# Minibinder against a Diaporthales cellobiose dehydrogenase cytochrome domain-containing protein

Target sequence: MVSFKSLAAATLAAAPTAMGYINGFTAPATASAGSNISATLQTQSYSQNWKDFSIIWGISTPEYACDGCVGTQIGYTPLTGQEGVKYPYTFTEAVTIPVGTAAGDYILNAAIPYLVGASGVTDFSFYTSNITIS

Starting binder: SFNFLSFSEMSEREKKQLMDILKYILTQPAENEEQKRFVKEFREAVIADLKADLQDPKLSPEDRKAMQEFLKFAEAQ

The two are predicted to dock like this:
Amino acid sequence: MVSFKSLAAATLAAAPTAMGYINGFTAPATASAGSNISATLQTQSYSQNWKDFSIIWGISTPEYACDGCVGTQIGYTPLTGQEGVKYPYTFTEAVTIPVGTAAGDYILNAAIPYLVGASGVTDFSFYTSNITIS
Amino acid sequence: SFNFLSFSEMSEREKKQLMDILKYILTQPAENEEQKRFVKEFREAVIADLKADLQDPKLSPEDRKAMQEFLKFAEAQ
């Protein structure tokens, strides 16, 4: 998908499949600077080959947020273990809020490079969650 | 979403972010054999996309040079 801006609410049910993709995440609404938080990745069934490669984690203040922006990179999660899983499923990944992050309201960004289709066309999905750092 | 198929339509900020992110991804150490296979597959796909986009007649001389330099970088990884 060239752009995965948003999906309609969870009224779209798909049968379990051997193929799928990450379609969002949730995270705690608050965290302390220097802490590890647990992000929960959500996935959706898909009928084409799709390989999510990794997650680039970033943080932005709301005034500098933009569509398709990662902001300041704070983490990187290589993805493995997707062979043989049935979609949809959820899983968690740790993200560290850097020590010294000023208290305030932020947007946590996830940029996900992926390969899709038989030819392996590359693209990125972008997802966000609001987070307040104390 | 970003990819090289629409590079000529991106802002300079989007172009820079794309190049920086791809460079970061291609230079990360792989932690296991599955990841080594993914990095290789991802690198090959990026190279193929760059070669296809270099055929775009709308590509400015500046964008063509940037893509050619990145292609050289990606092929060296």

All structures and outcomes here were computed predictions, and none was measured in an assay.

## Helix 2, helix 3 and the N-terminus

The predicted affinity class for Glu14Gln with Gln17Ser was improved, and this mutant became the incumbent. Binder Glu14 had made no steady contact, whereas Gln14 hydrogen-bonded to the backbone of target Asp67. The shorter Ser17 kept its contacts with target Cys69 and Val70 but lost the bond to Gly68. Losing a negative charge beside an aspartate may have helped, though the mutations were not separated.

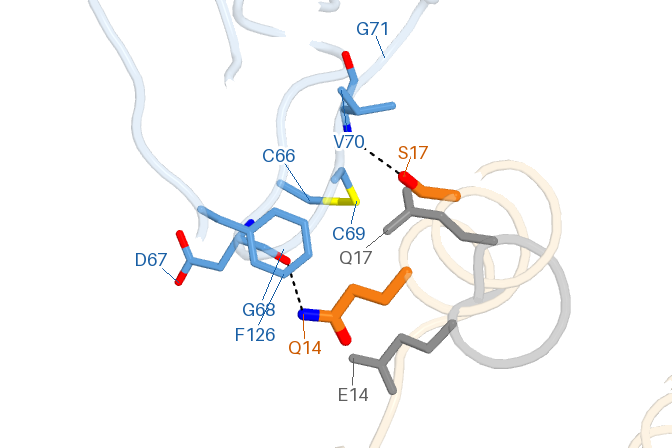
Gln17Ser and Glu14Gln by target Cys66 to Gly71, with old side chains gray, new ones orange and target residues blue. In every panel, a dashed line is a polar contact in that particular model; a bond that most other predictions lack is treated as absent in the text.

The modelled effect of Phe42His on binding was strongly negative. The binder's phenylalanine had packed against target Pro113, while histidine hydrogen-bonded to Thr122 instead. A polar bond was apparently a poor substitute for nonpolar packing.

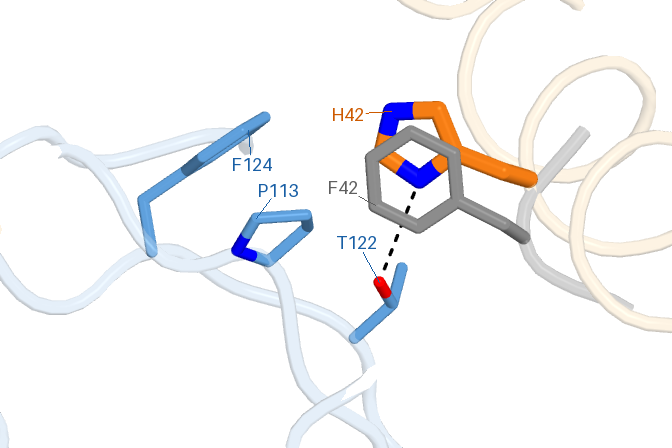
Phe42His with target Pro113, Thr122 and Phe124.

Phe2Gln left predicted affinity about as it was, and was not kept. Glutamine gave up the ring's contact with target Asp123, which seemingly contributed little.

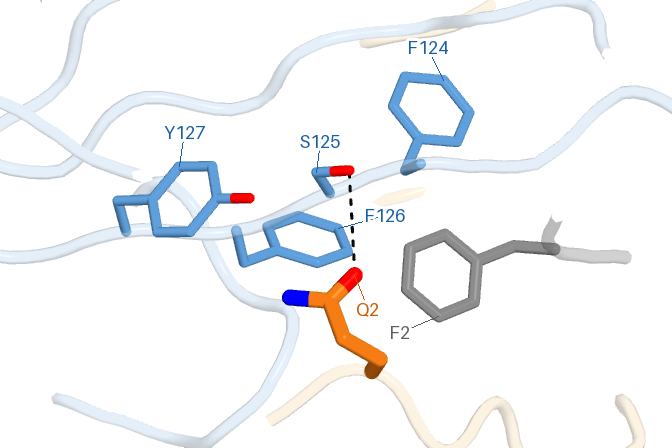
Phe2Gln near target Phe124 to Tyr127, with the old binder overlaid on the new pose.

Predicted affinity for Arg13Lys with Phe42Asn was severely compromised. Binder Arg13 had rested on target Tyr64, Cys66 and Cys69, and Phe42 on Pro113, but the mutant could not be docked with confidence. The histidine result cast suspicion on another polar residue at 42, without clearing Lys13.

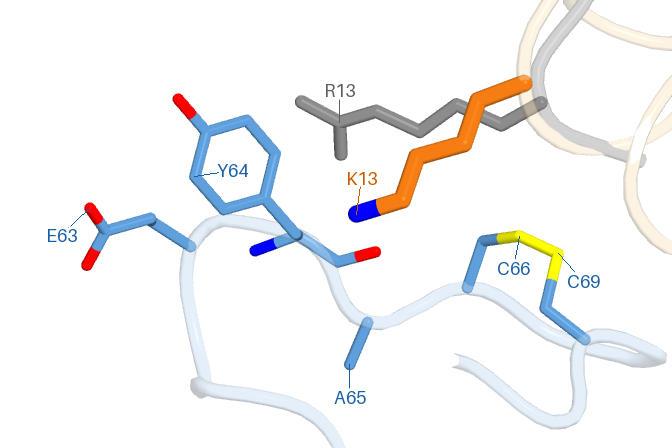
Arg13Lys near target Glu63 to Cys66 and Cys69, with the mutant overlaid on the earlier pose.

The computed effect of Ile21Phe on binding was negative. Both side chains touched target Ile56, Val70 and Phe124, but binder Ile25 lost its contact with Phe124. The ring may have crowded a site that isoleucine already filled.

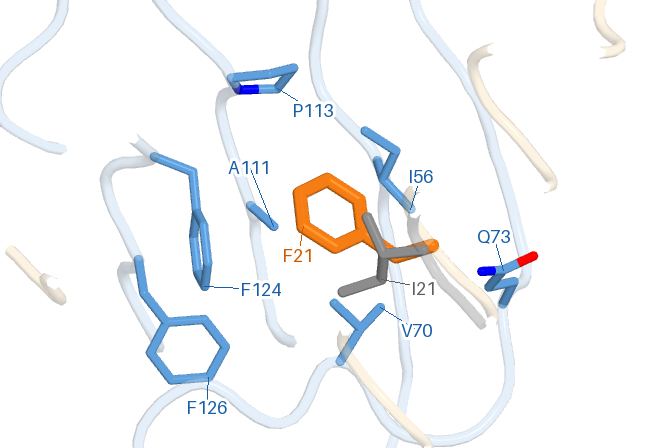
Ile21Phe among target Ile56, Val70, Phe124 and their neighbours.

Phe4Ala with Glu31Lys left expected affinity essentially unchanged, so the incumbent stayed. Binder Phe4 had only grazed target Asp123, and neither Ala4 nor either residue at 31 made steady contact.

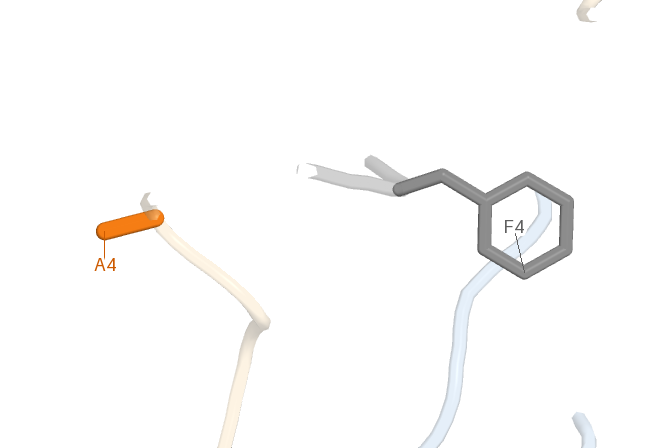
Phe4Ala, with the old binder overlaid on the new pose and no target residue close enough to draw.

Predicted affinity for Ser1Gly with Gln14Glu was compromised. Binder position 1 went from no steady contact to brushing target Asp123, while the restored Glu14 lost the backbone bond to Asp67. Glutamate lacks glutamine's amide donor and could repel the aspartate, making it the likelier cause.

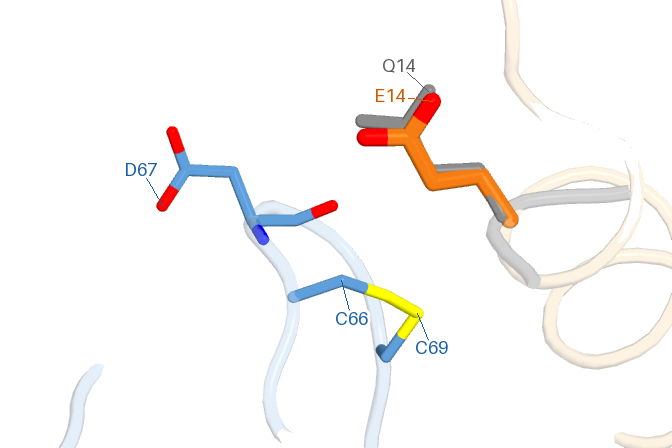
Gln14Glu beside target Cys66, Asp67 and Cys69.

The modelled effect of Glu34Arg on binding was neutral, and it was not retained. Glutamate had skimmed target Gly81, whereas arginine lay against Thr80 and hydrogen-bonded to its backbone. These added contacts brought no evident gain.

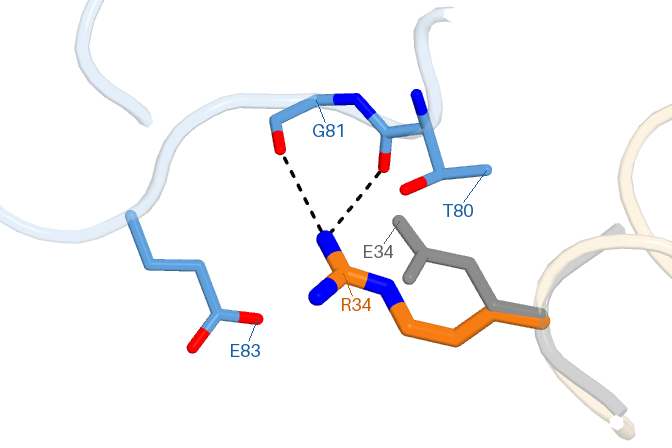
Glu34Arg near target Thr80, Gly81 and Glu83, with the old binder overlaid on the new pose.

## The target's Thr122–Phe126 strand and the binder's loops

Asn3Leu improved predicted affinity for the target and gave a new incumbent. Leucine kept the binder's backbone hydrogen bond to target Asp123 and added packing against Gly68 and Phe126. It probably covered nonpolar surface that asparagine suited poorly.

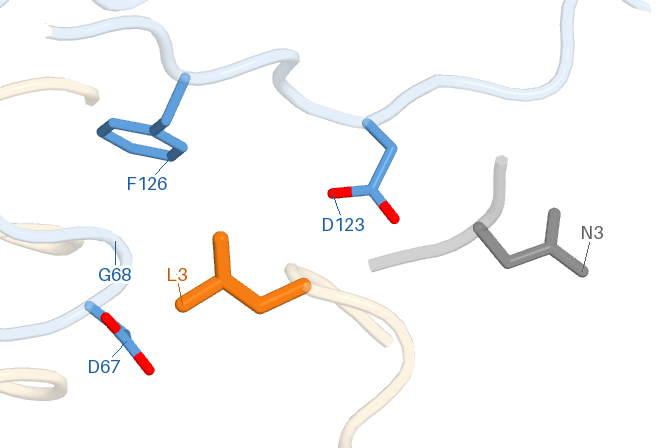
Asn3Leu near target Asp67, Gly68, Asp123 and Phe126, with the old binder overlaid on the new pose.

The predicted affinity class for Leu22Tyr was compromised. Tyrosine met target Phe124 as leucine had, but binder Phe2 lost Asp123 and Phe124, while Ser1 gained bonds to Thr122 and Asp123. The larger ring may have displaced the binder's N-terminus.

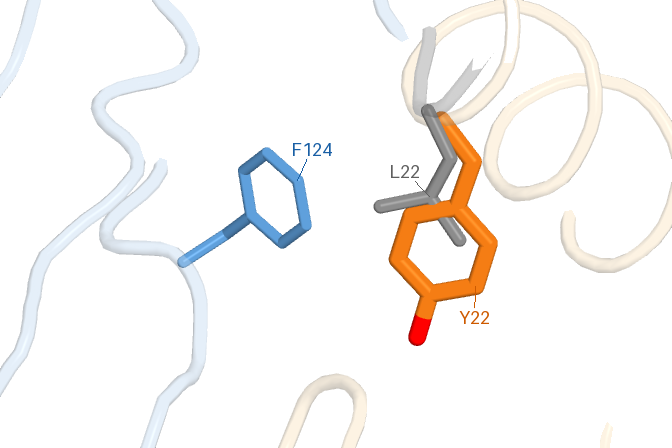
Leu22Tyr against target Phe124.

The computed effect of Leu5Ser with Ala30Leu on binding was positive, and both mutations entered the incumbent. Binder position 5 made no steady contact either way, and Leu30 lightly touched target Tyr76 and Pro78, where alanine had held no contact. Binder Leu3 gained packing along target Thr122 to Phe124 but lost its backbone bond, and Phe2 left Asp123 and Phe124. The benefit may have been indirect and could not be assigned to either mutation.

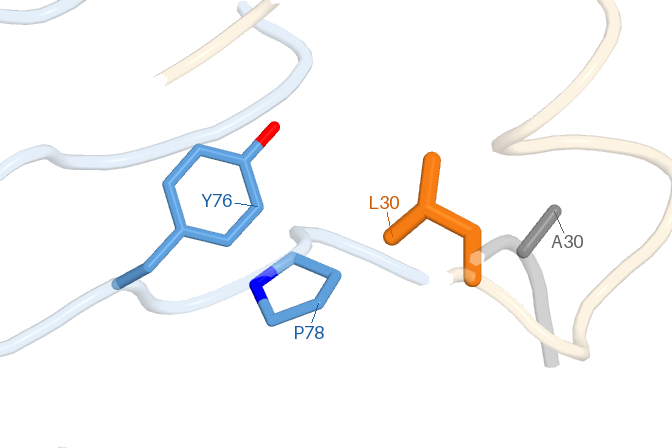
Ala30Leu beside target Tyr76 and Pro78.

## The middle of helix 2

Phe2Arg with Ile25Phe sharply weakened predicted affinity. Binder Arg2 kept the contact with target Val121 and added Asp123. Phe25 retained target Pro113 but traded Ile56 and Phe124 for Phe53 and Tyr76, and binder Gln35 lost its bonds to the backbone of target Phe53 and Leu79. Since position 2 had tolerated glutamine, bulk at 25 seemed the likelier problem.

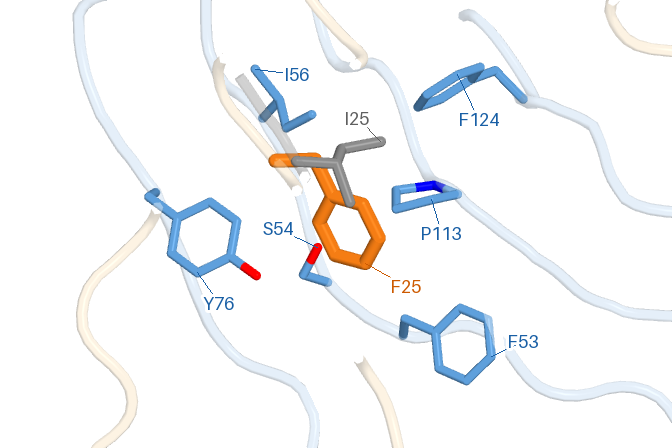
Ile25Phe among target Phe53, Ile56, Tyr76, Pro113 and Phe124.

Expected affinity for Leu18Tyr with Ile25Leu was compromised. Binder position 18 stayed on target Phe124, while Leu25 exchanged Ile56 for Phe53, and binder Leu3 came away from target Asp123 and Phe124. Either the larger ring or the altered branching could have disturbed the fit.

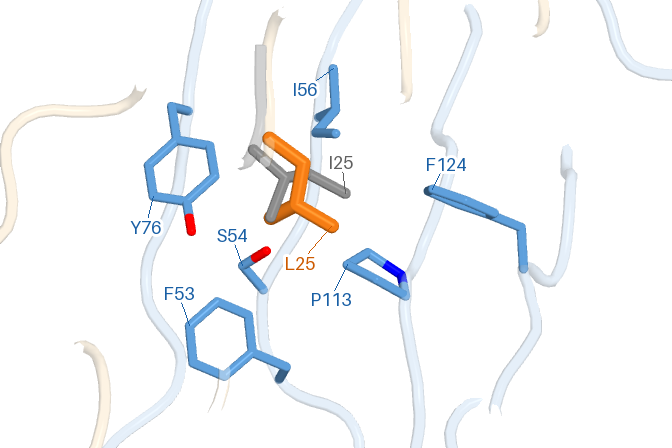
Ile25Leu among target Phe53, Ile56, Pro113 and Phe124.

The modelled effect of Ile21Arg on binding was strongly negative. Arginine kept isoleucine's packing partners, target Ile56, Val70, Phe124 and Phe126, and added hydrogen bonds to Gly68 and Gln73. Burying a charge among nonpolar groups probably cost more than those bonds repaid. Like phenylalanine, it was also larger than isoleucine.

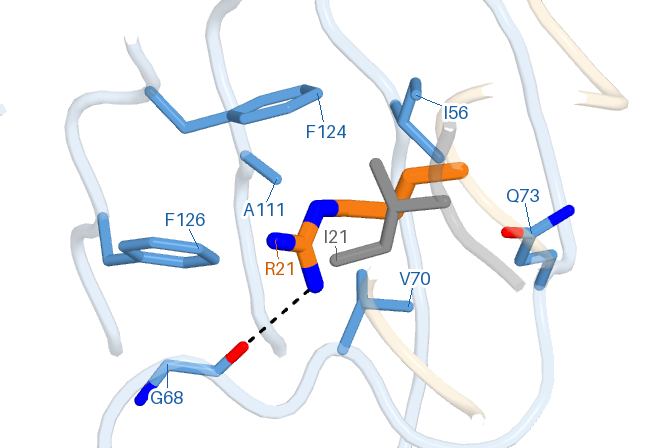
Ile21Arg among target Ile56, Gly68, Val70, Gln73, Phe124 and Phe126.

Ile25Gly with Leu30Met greatly weakened predicted affinity. Binder Ile25 had packed against target Ile56, Pro113 and Phe124, but glycine only brushed Ile56 and Tyr76. Met30 lost leucine's faint contacts. Glycine likely left a cavity and loosened the helix, although it was not tested alone.

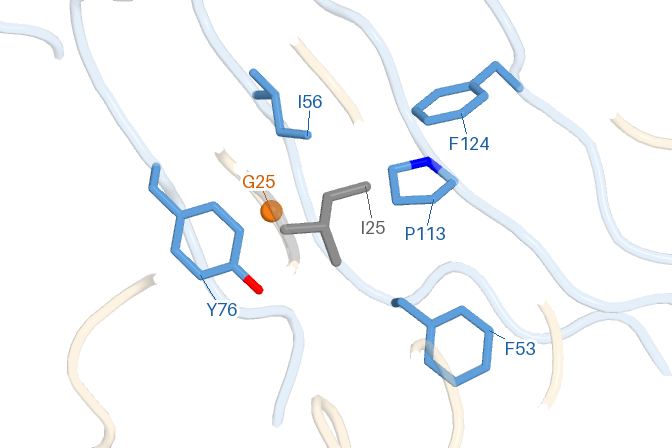
Ile25Gly with target Phe53, Ile56, Tyr76, Pro113 and Phe124.

## Flanking sites on helices 2 and 3

Predicted affinity for Gln14Val was severely compromised. Glutamine had lain against target Cys66 and Cys69 and bonded to the Asp67 backbone, whereas valine hardly reached that loop. Together with the glutamate results, this suggested that the site needed both length and a neutral hydrogen-bond donor.

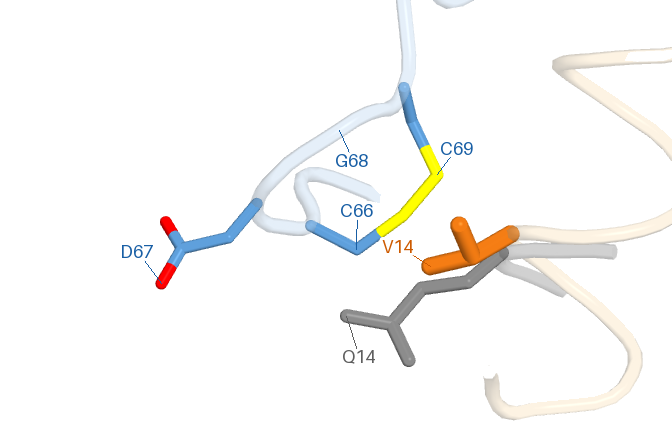
Gln14Val beside target Cys66 to Cys69.

The computed effect of Ala45Gln on binding was strongly negative. Both residues touched target Thr122, but binder Phe42 lost target Phe53, and Gln35 lost its bonds to the target backbone. The longer side chain may have pushed helix 3 out of position.

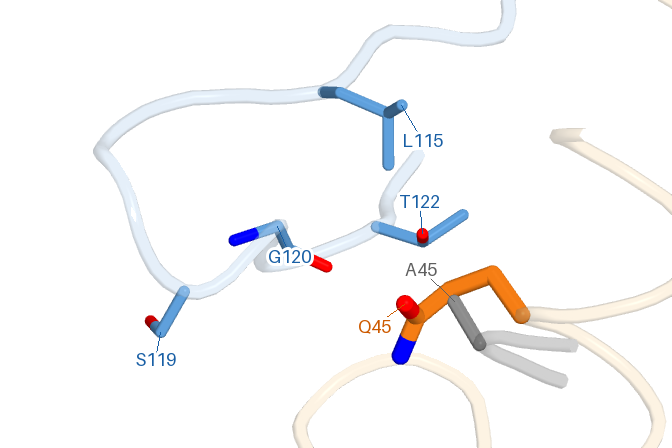
Ala45Gln near target Leu115, Ser119, Gly120 and Thr122.

Asp20Pro greatly weakened predicted affinity. Aspartate had only grazed target Gln73, so losing that contact explained little. Proline probably distorted helix 2, consistent with binder Gln14 losing target Cys66 and Cys69, and binder Ile21 losing target Phe126.

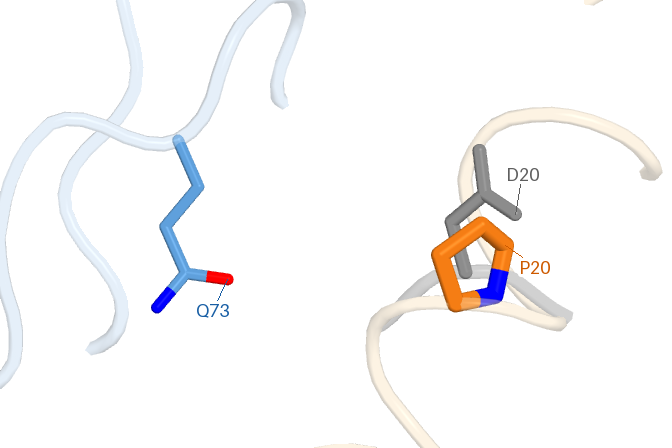
Asp20Pro near target Gln73.

The predicted affinity class for Asp20His with Phe38Tyr was compromised. Binder His20 gained a hydrogen bond to target Gln73, while Tyr38 kept Lys51 and Phe53 but lost Leu115. The added hydroxyl may have fitted poorly, but packing along helix 2 also thinned, so either mutation could have been responsible.

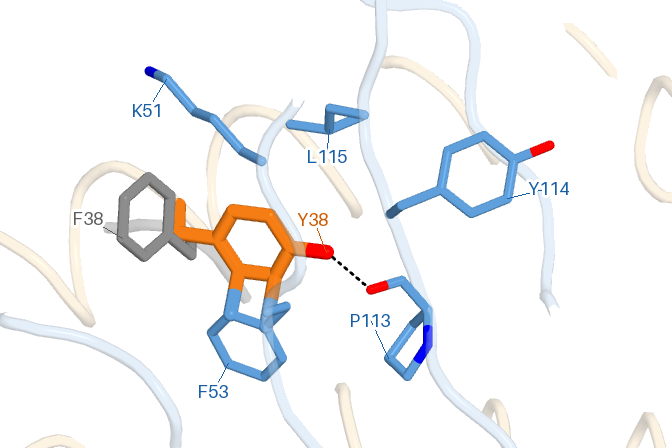
Phe38Tyr among target Lys51, Phe53 and Pro113 to Leu115.

## What the target wants

The best design carried Asn3Leu, Leu5Ser, Glu14Gln, Gln17Ser and Ala30Leu. It had a confidently modelled interface and was predicted to bind far better than the starting binder.

Final binder: SFLFSSFSEMSERQKKSLMDILKYILTQPLENEEQKRFVKEFREAVIADLKADLQDPKLSPEDRKAMQEFLKFAEAQ

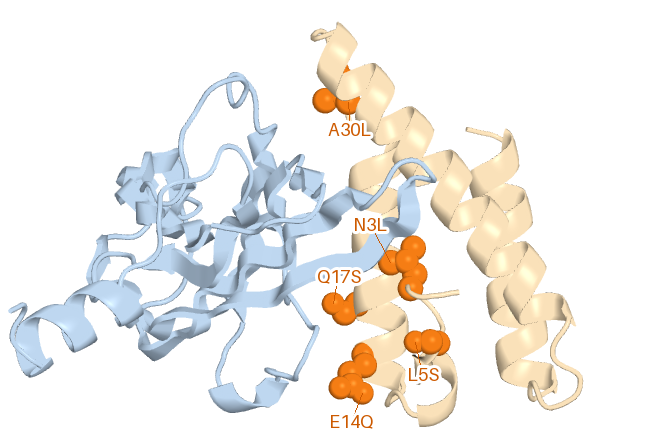
The final complex, with the target pale blue, the binder pale orange and side chains that differ from the start as orange spheres.

The predictions favored a closely fitted nonpolar center. Binder Ile21 and Ile25 covered target Ile56 and Phe124, with Leu18 and Leu22 also on Phe124. Binder Phe42 met target Phe53 and Pro113, and Phe38 met Phe53 and Leu115. Every mutant that altered one of these binder residues fared worse, though some carried a second mutation.

Around that center, the models preferred a neutral amide at binder position 14 for the target's Asp67 backbone, a nonpolar leucine at 3, and a small alanine at 45 against target Thr122. Ser5, Ser17 and Leu30 were supported only as members of pairs. Binder positions 2, 4, 31 and 34 tolerated the changes tried in the neutral mutants.

The predictions argued against larger rings at binder positions 21 and 22, a buried charge at 21, polar residues at 42, and proline within helix 2. New hydrogen bonds did not make up for a poorer nonpolar fit.